# Recognition of a Neisseria histone deacetylase family protein by a helical minibinder

The target is a histone deacetylase family protein from Neisseria, possibly a single domain of it: MVMKRKAWHAFCAARPPEHHAKSGKAGGFCLLNNVAAGVMHAIAEYRLKRIAVIDFDVHYGDGTAEIFKDDPRILFFNLFETDLFPFPENNSMPDGGNMVHLPLPSGTGNRTFREAVRRQWLPRLAAFKPELVLLSAGFDAHRLDESGRLNLHEADFAWLTHKIIQTASSCPGKIVSVLEGGYTLEPLAQSAAEHIRVLAGLGKSDAATAYQKTLNPTKNGLPNRKPDRCANLPNPTVTI

The starting minibinder has 74 residues: MLSYEERKEIAIELMEELAKKYGDERLYEMAEKVRNSDDSEEEFDLIDASLQRVSKYITDEEYEELMIAESPFY

In silico complex, binder last:
Amino acid sequence: MVMKRKAWHAFCAARPPEHHAKSGKAGGFCLLNNVAAGVMHAIAEYRLKRIAVIDFDVHYGDGTAEIFKDDPRILFFNLFETDLFPFPENNSMPDGGNMVHLPLPSGTGNRTFREAVRRQWLPRLAAFKPELVLLSAGFDAHRLDESGRLNLHEADFAWLTHKIIQTASSCPGKIVSVLEGGYTLEPLAQSAAEHIRVLAGLGKSDAATAYQKTLNPTKNGLPNRKPDRCANLPNPTVTI
Amino acid sequence: MLSYEERKEIAIELMEELAKKYGDERLYEMAEKVRNSDDSEEEFDLIDASLQRVSKYITDEEYEELMIAESPFY
């Protein structure tokens, strides 16, 4: 089994802020923004020069954007639904070399989302060559989440997670995910499970292991022309 | 729960069905490359490139079907 090590720091938001990305309106961004605190710690402890912050919560991350505005060490990628709280289109959305906004109209679905990520995020992420990637992992862009009107599927969060890992080849195993929003519990659980599965490499590792175990000497595509009456087939617990 | 080979065959069959329906010979060739591959990273990339290619002309339902078939390879 070939397994990529993913370095998981203890993530897990100690507790959610009063409002995820909106805690900036109450003031105290740094105290209530777990991703920003994680970035500041990484800089202070490891003197990192290039940190990518990727926010795919359906709400614009206005607190995080203000904290990292004009910081050349930070490349901030921010997906959000247009015309949704906190309405950044009406206000001071930072527009600098370190901001990669991805505004998506209401009703945006899978193919438009993925094309936008491919064209607008992945080239910038690759060129930046981050030493660390932090994810503000909101799953409220799911089509069943009532807090927004985007139409993503849990498979889209798996795809995004994989594309980030592939593209951030400069820092293999240096991805830290911090849970953000999601109010509809079932799609939240499904989306988070897919995201974590990809971060841990479980699907790929398990699939590769299962595939290797199913290779028979008859790889010329023919299962036995007559089924074996193998009365003692081992319990497939080894192949799961 | 489907094995890796079963998931791979589902993705290949969907690609071949779309290739036939839309007359896309390049998509059929991509499906053959997936079938003949023994490198899971190459298989992931080929299936994803296929989805990107067909997104221009398939229905939303067909897109979601192939997208879901792709997801276990991540």

The site is largely helical and rich in basic side chains. Binder helix 3 faces target Arg118, Trp159, Lys163 and Gln166, and the following loop meets Arg111. Helix 4 runs past target Asn110, Arg114, Arg143 and His153, and the binder ends beside Trp159 and His162. Every residue numbered above 74 belongs to the target.

All structures and binding changes described here are computed, and none is measured in the laboratory. Each design is built on and compared with the template, the best design up to that point.

## Helix 3 and the C-terminus

The first design combines Glu5 to Asp with Asp45 to Leu, and is predicted to weaken binding greatly. No reliable bound arrangement emerges. Glu5, in helix 1, has no lasting target contact, whereas Asp45, in helix 3, hydrogen-bonds to Gln166. Leucine cannot make that bond, a plausible cause, although the two substitutions are not separated.

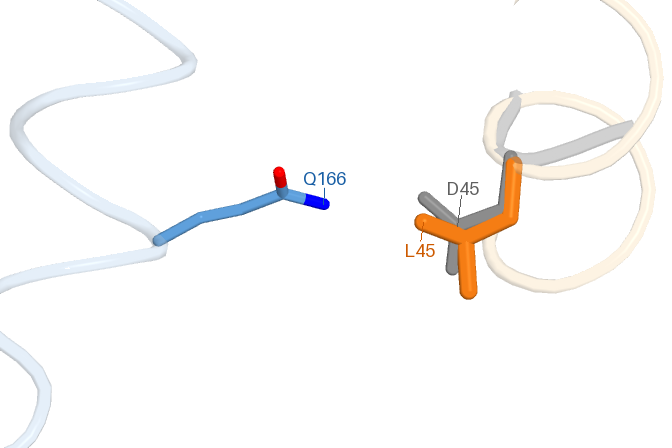
Asp45 to Leu beside target Gln166, with the old side chain gray, the new one orange and target residues blue. Here and below, any dashes link polar atoms that lie close in one sampled model; some don't hold up in repeat predictions, and the text doesn't count them.

Changing the terminal Tyr74 to Ile is predicted to strengthen binding. Tyrosine lies against Trp159, His162 and Val198, with its backbone bonded to Arg197. Isoleucine loses that bond here but keeps the nonpolar contacts and adds Ala158. The binder shifts, and its Ser71 gains a hydrogen bond to Glu194. A compact, branched side chain seems to fit this hydrophobic patch better. This design becomes the template.

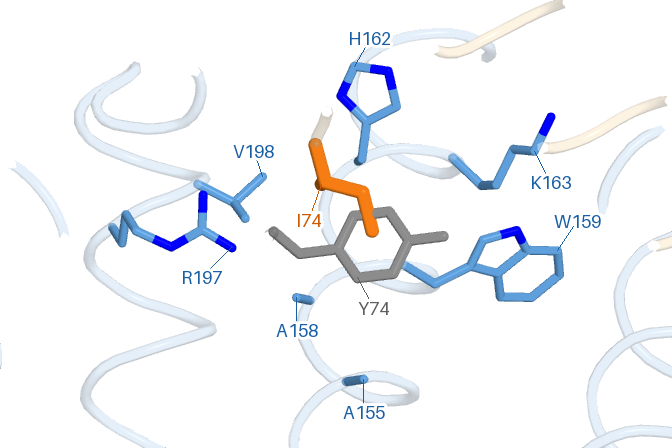
Tyr74 to Ile among target Ala158, Trp159, His162 and Val198.

Phe44 to Ala with Asp48 to Trp is predicted to weaken binding severely, leaving no credible complex. In the template's helix 3, Phe44 covers Trp159, His162 and Lys163, while Asp48 forms salt bridges with Arg118 and Lys163 and a hydrogen bond to Trp159. Alanine removes nonpolar surface and tryptophan puts bulk in place of charge; either could be responsible.

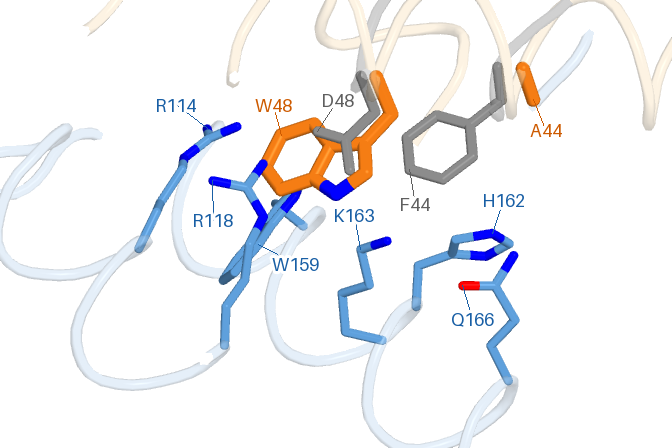
Phe44 to Ala and Asp48 to Trp near target Arg118, Trp159, His162 and Lys163.

## Helix 4 and the loop before it

On its own, Glu64 to Met is predicted to weaken binding sharply. The glutamate, in helix 4, pairs with Arg143, and with neutral methionine the binder has no well-defined placement. This template appears to depend on that salt bridge.

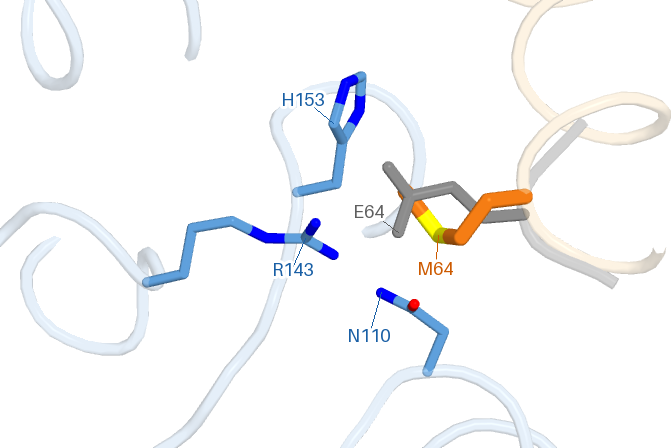
Glu64 to Met near target Asn110, Arg143 and His153.

The design with Met1 to Glu and Asp60 to Gln is also predicted to weaken binding greatly, and its docking is uncertain. Met1 has no persistent partner in this template. Asp60, at the start of helix 4, pairs with Arg111, and glutamine is both longer and uncharged. The altered geometry may matter, but so may the new acid at the N-terminus.

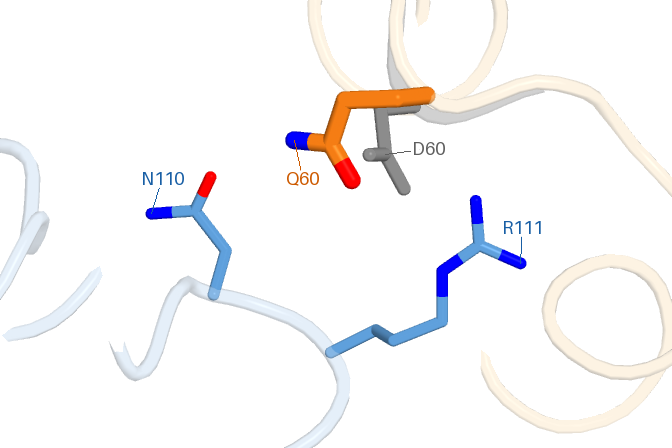
Asp60 to Gln beside target Asn110 and Arg111.

Together, Tyr63 to Phe and Met67 to Lys are predicted to weaken binding drastically. The model cannot place the binder with confidence. In the template, these helix 4 residues share Asn110, with Tyr63 also resting on Arg111 and Met67 on Arg114 and His153. Lysine would bring positive charge close to Arg114, a likely penalty, though the missing tyrosine hydroxyl may contribute.

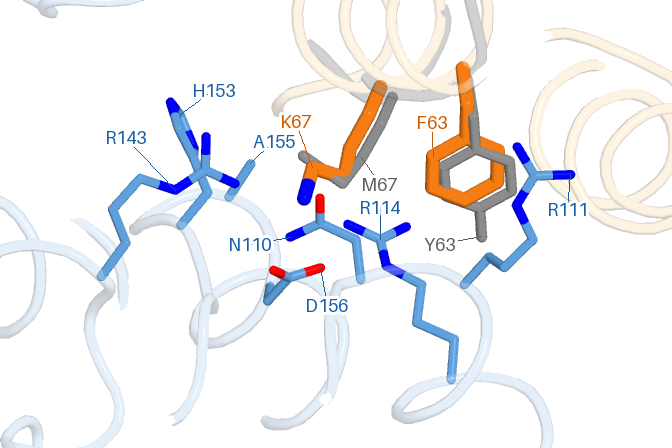
Tyr63 to Phe and Met67 to Lys near target Asn110, Arg111, Arg114 and His153.

In the loop between helices 3 and 4, Ile58 to Pro is predicted to weaken binding greatly, again without a dependable complex. Ile58 hydrogen-bonds to Arg111 through its backbone. Proline restricts backbone angles and probably distorts the turn that receives the arginine.

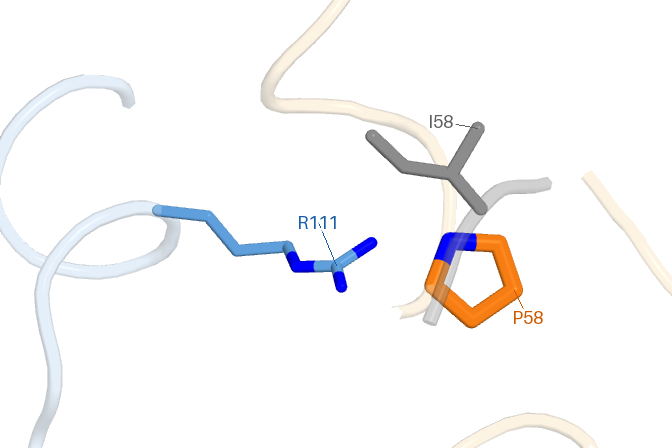
Ile58 to Pro beside target Arg111.

## Helix 1 and the basic face

Arg7 to Met, combined with Phe73 to Asp, is predicted to weaken binding severely, and no convincing binding mode remains. Arg7, in helix 1, has no regular target contact, and Phe73, at the end of helix 4, only grazes Gly203 and Lys204. These sparse contacts do not explain the result.

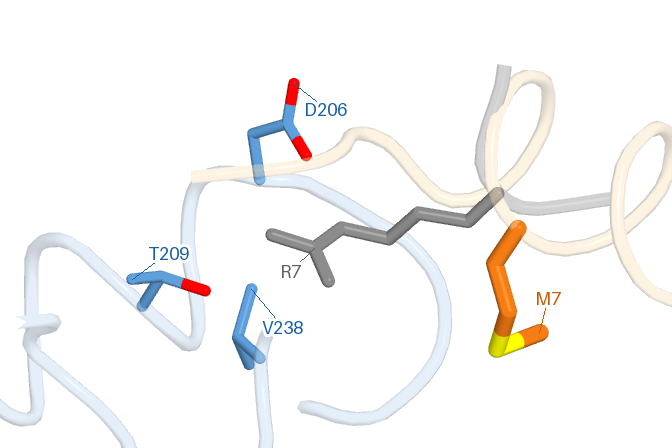
Arg7 to Met near target Asp206, Thr209 and Val238.

Arg7 to Lys with Leu51 to Glu is predicted to strengthen binding. Lys7, like the arginine, finds no stable partner. In helix 3, Leu51 merely brushes Arg114, whereas glutamate lies along it and forms salt bridges with Arg114 and Arg118. Charge complementarity is the likelier explanation, though neither substitution is tested alone. As the binder shifts, Tyr63 reaches Arg114, Met67 reaches Asp156, and Ser71 loses its bond to Glu194. Both substitutions enter the template.

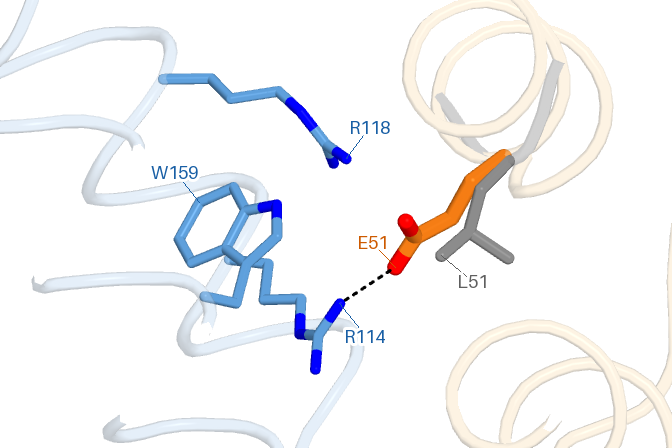
Leu51 to Glu beside target Arg114, Arg118 and Trp159.

## The surface around target His153

The single substitution Ile68 to Tyr is predicted to weaken binding greatly. Ile68, in helix 4, makes only glancing contact with His153, and the tyrosine design has no trustworthy bound structure. The larger ring may not fit with the helix held as it is in this template.

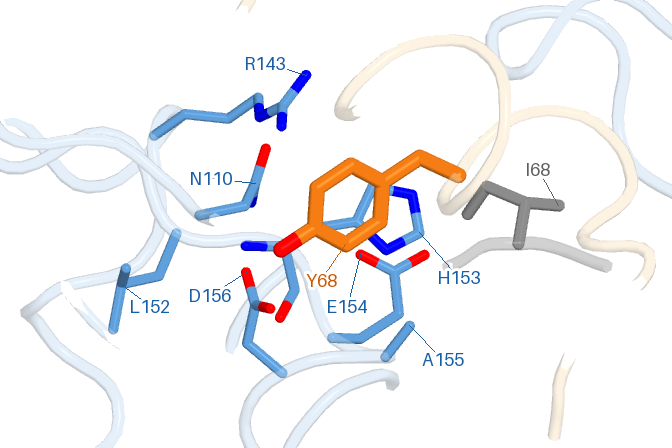
Ile68 to Tyr near target His153, Glu154 and Ala155.

Gln52 to Glu with Glu64 to Leu is predicted to weaken binding. In helix 3, Glu52 rests against Arg118 as glutamine does, without forming a salt bridge. Leu64 gives up the ion pair with Arg143 and finds no replacement, echoing the methionine design. The binder moves: the Asp48 backbone gains a bond to Arg118, but Tyr63 leaves Arg114 and Ile74 leaves Val198.

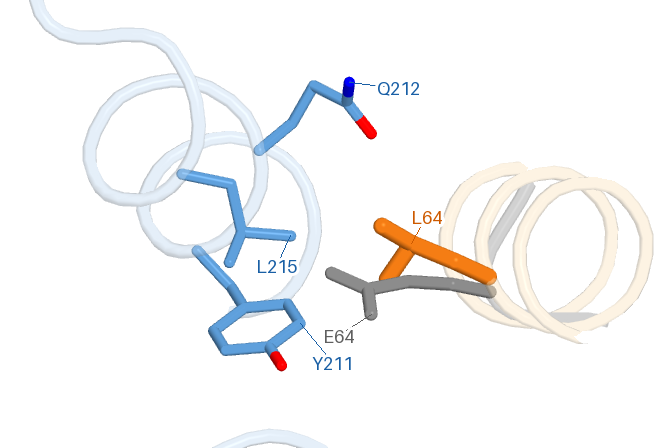
Glu64 to Leu with target Tyr211, Gln212 and Leu215.

Pairing Ile68 to Tyr with Pro72 to Gly is predicted to strengthen binding. Where isoleucine skims His153, tyrosine now spreads across His153, Ala155, Ala207 and Tyr211. Pro72 has no consistent contact, and glycine lightly touches Lys204, Ser205 and Ala208. Since Tyr68 alone fares badly on the same template, glycine makes the difference, presumably by letting the end of helix 4 relax around the ring. Its effect without tyrosine is unknown.

The binder resettles. Lys7 now pairs with Asp206 and bonds to the Ser205 backbone, and the Phe73 backbone bonds to Lys204. Glu64 trades Arg143 for contact with Tyr211, while Tyr63 leaves Arg114 and Met67 leaves Asp156. This design is the new template.

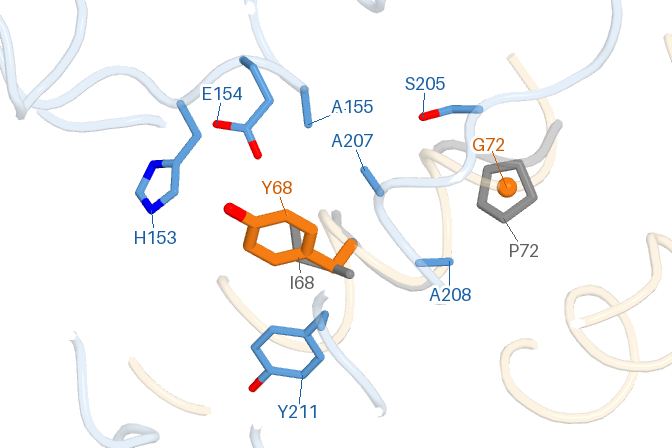
Ile68 to Tyr and Pro72 to Gly near target His153, Ala155, Ser205, Ala207 and Tyr211.

Repeated on this template, Gln52 to Glu with Glu64 to Leu is predicted to leave binding essentially unchanged. Glu52 still lies against Arg118, Leu64 keeps the Tyr211 contact and adds His153, and Tyr68 gains a hydrogen bond to Glu154. With no Arg143 salt bridge left to lose, leucine apparently costs little. The template stays as it is.

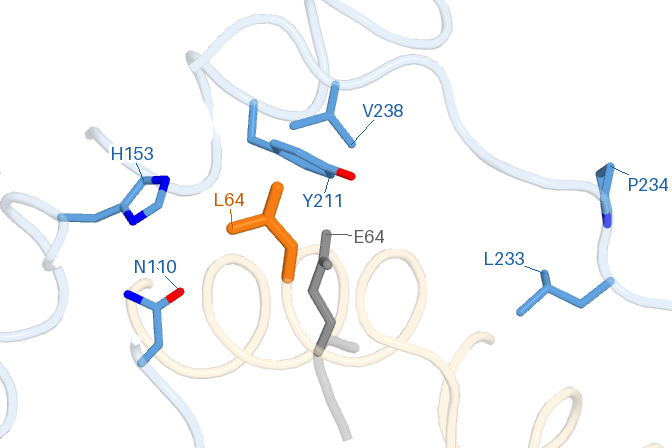
Glu64 to Leu near target Asn110, His153 and Tyr211.

## Along the rim

Lys21 to Gln with Glu65 to Asp is predicted to weaken binding sharply, leaving the binder's position unresolved. Lys21, in helix 1, makes no sustained target contact, while Glu65, in helix 4, leans on Tyr211. Aspartate is shorter and less favorable in helices, but the contacts alone hardly account for so large an effect.

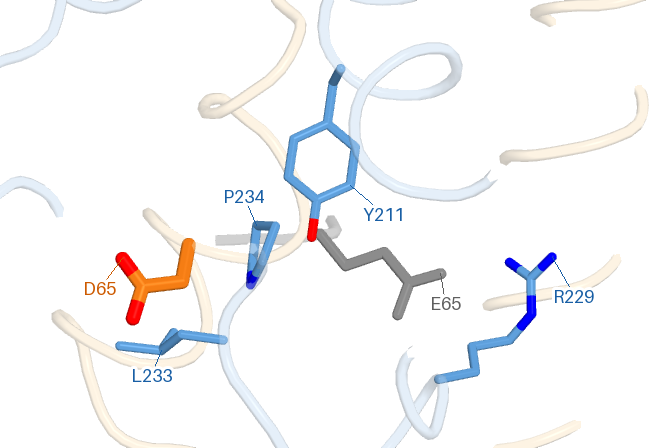
Glu65 to Asp near target Tyr211, Arg229 and Pro234.

Asp60 to Asn and Glu65 to Gln together are predicted to have little effect on binding. Asn60 replaces the Arg111 salt bridge with a hydrogen bond, and Gln65 stays against Tyr211. Elsewhere, Tyr68 bonds to Glu154 and Phe44 loses touch with Gln166. Both amides preserve side-chain length, unlike the earlier Gln60 and Asp65, suggesting that reach matters more than charge here. Neither is carried forward.

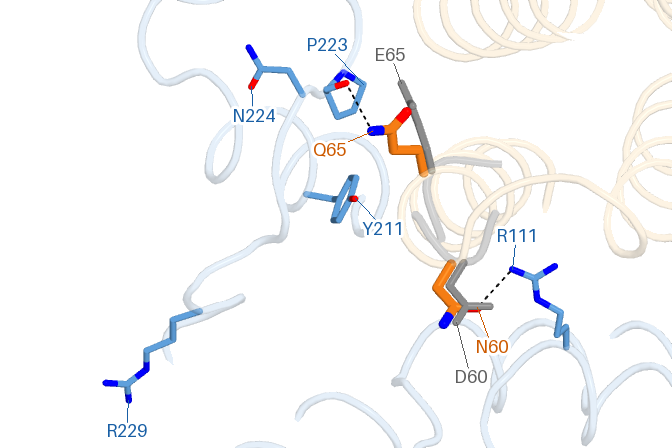
Asp60 to Asn and Glu65 to Gln near target Arg111, Tyr211 and Arg229.

Ser40 to Asn with Tyr68 to His is predicted to weaken binding. In helix 3, either residue at position 40 only skirts Lys204. Histidine retains His153 and Tyr211 but loses Ala155 and Ala207 as the binder shifts. The smaller, more polar ring probably covers this patch less well.

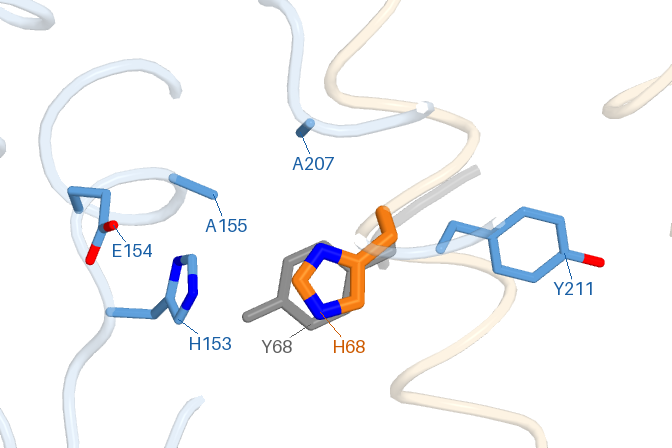
Tyr68 to His among target His153, Ala155, Ala207 and Tyr211.

Glu41 to His with Tyr63 to Gln is predicted to weaken binding greatly. His41, in helix 3, loses the glutamate's faint contacts with His162 and Gln166, and Gln63 keeps Arg111 but loses Asn110. In the shifted complex, Glu64 meets His153 and Tyr68 engages Glu154, but Phe44 leaves Trp159 and Gln166, and Glu51 loses its Arg114 salt bridge. The tyrosine ring may help seat both helices, although its role is not isolated.

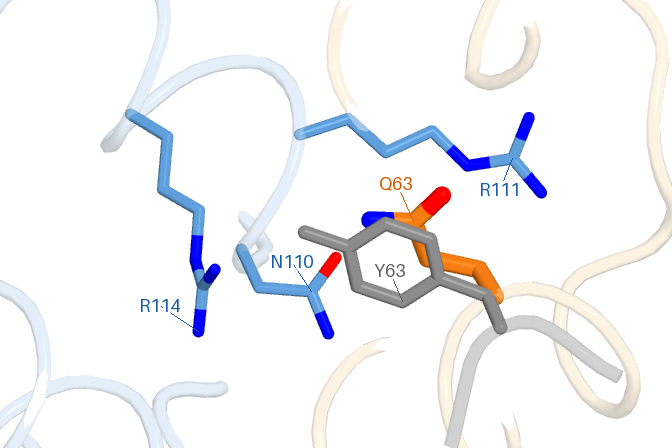
Tyr63 to Gln beside target Asn110, Arg111 and Arg114.

## The interface as a whole

The best design carries Arg7 to Lys, Leu51 to Glu, Ile68 to Tyr, Pro72 to Gly and Tyr74 to Ile. It has a confidently modelled interface and is predicted to bind far more strongly than the starting binder.

Its sequence is: MLSYEEKKEIAIELMEELAKKYGDERLYEMAEKVRNSDDSEEEFDLIDASEQRVSKYITDEEYEELMYAESGFI

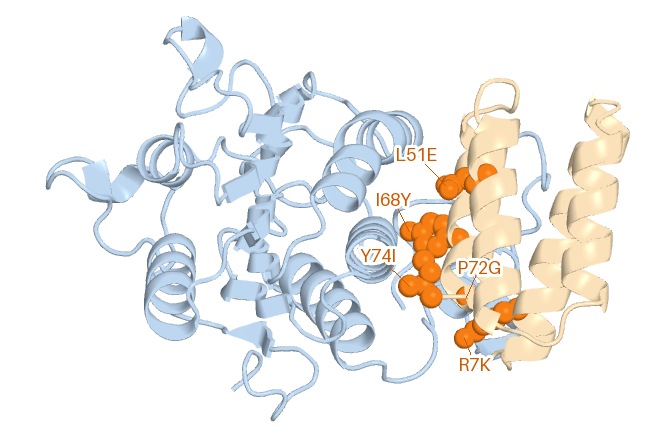
The final complex, with the target pale blue, the binder pale orange and side chains that differ from the start as orange spheres.

The predictions favor acids facing the target's basic residues: binder Asp48, Glu51 and Glu70 against Arg114, Arg118 and Lys163. They favor short polar side chains at 45 and 60, an undistorted loop receiving Arg111, and Lys7 opposite Asp206. Nonpolar contact comes from Phe44 and Ile74 around Trp159 and His162, and from Tyr63 and Met67 around Asn110. Tyrosine at 68 is favored when accompanied by glycine at 72.

The predictions argue against proline at 58, Tyr68 with Pro72, and removing Glu64 while it pairs with Arg143. Less certainly, because the evidence comes from paired substitutions, they disfavor bulk at 48, positive charge at 67, shorter side chains at 44, 63, 65 and 68, and an acid at 73.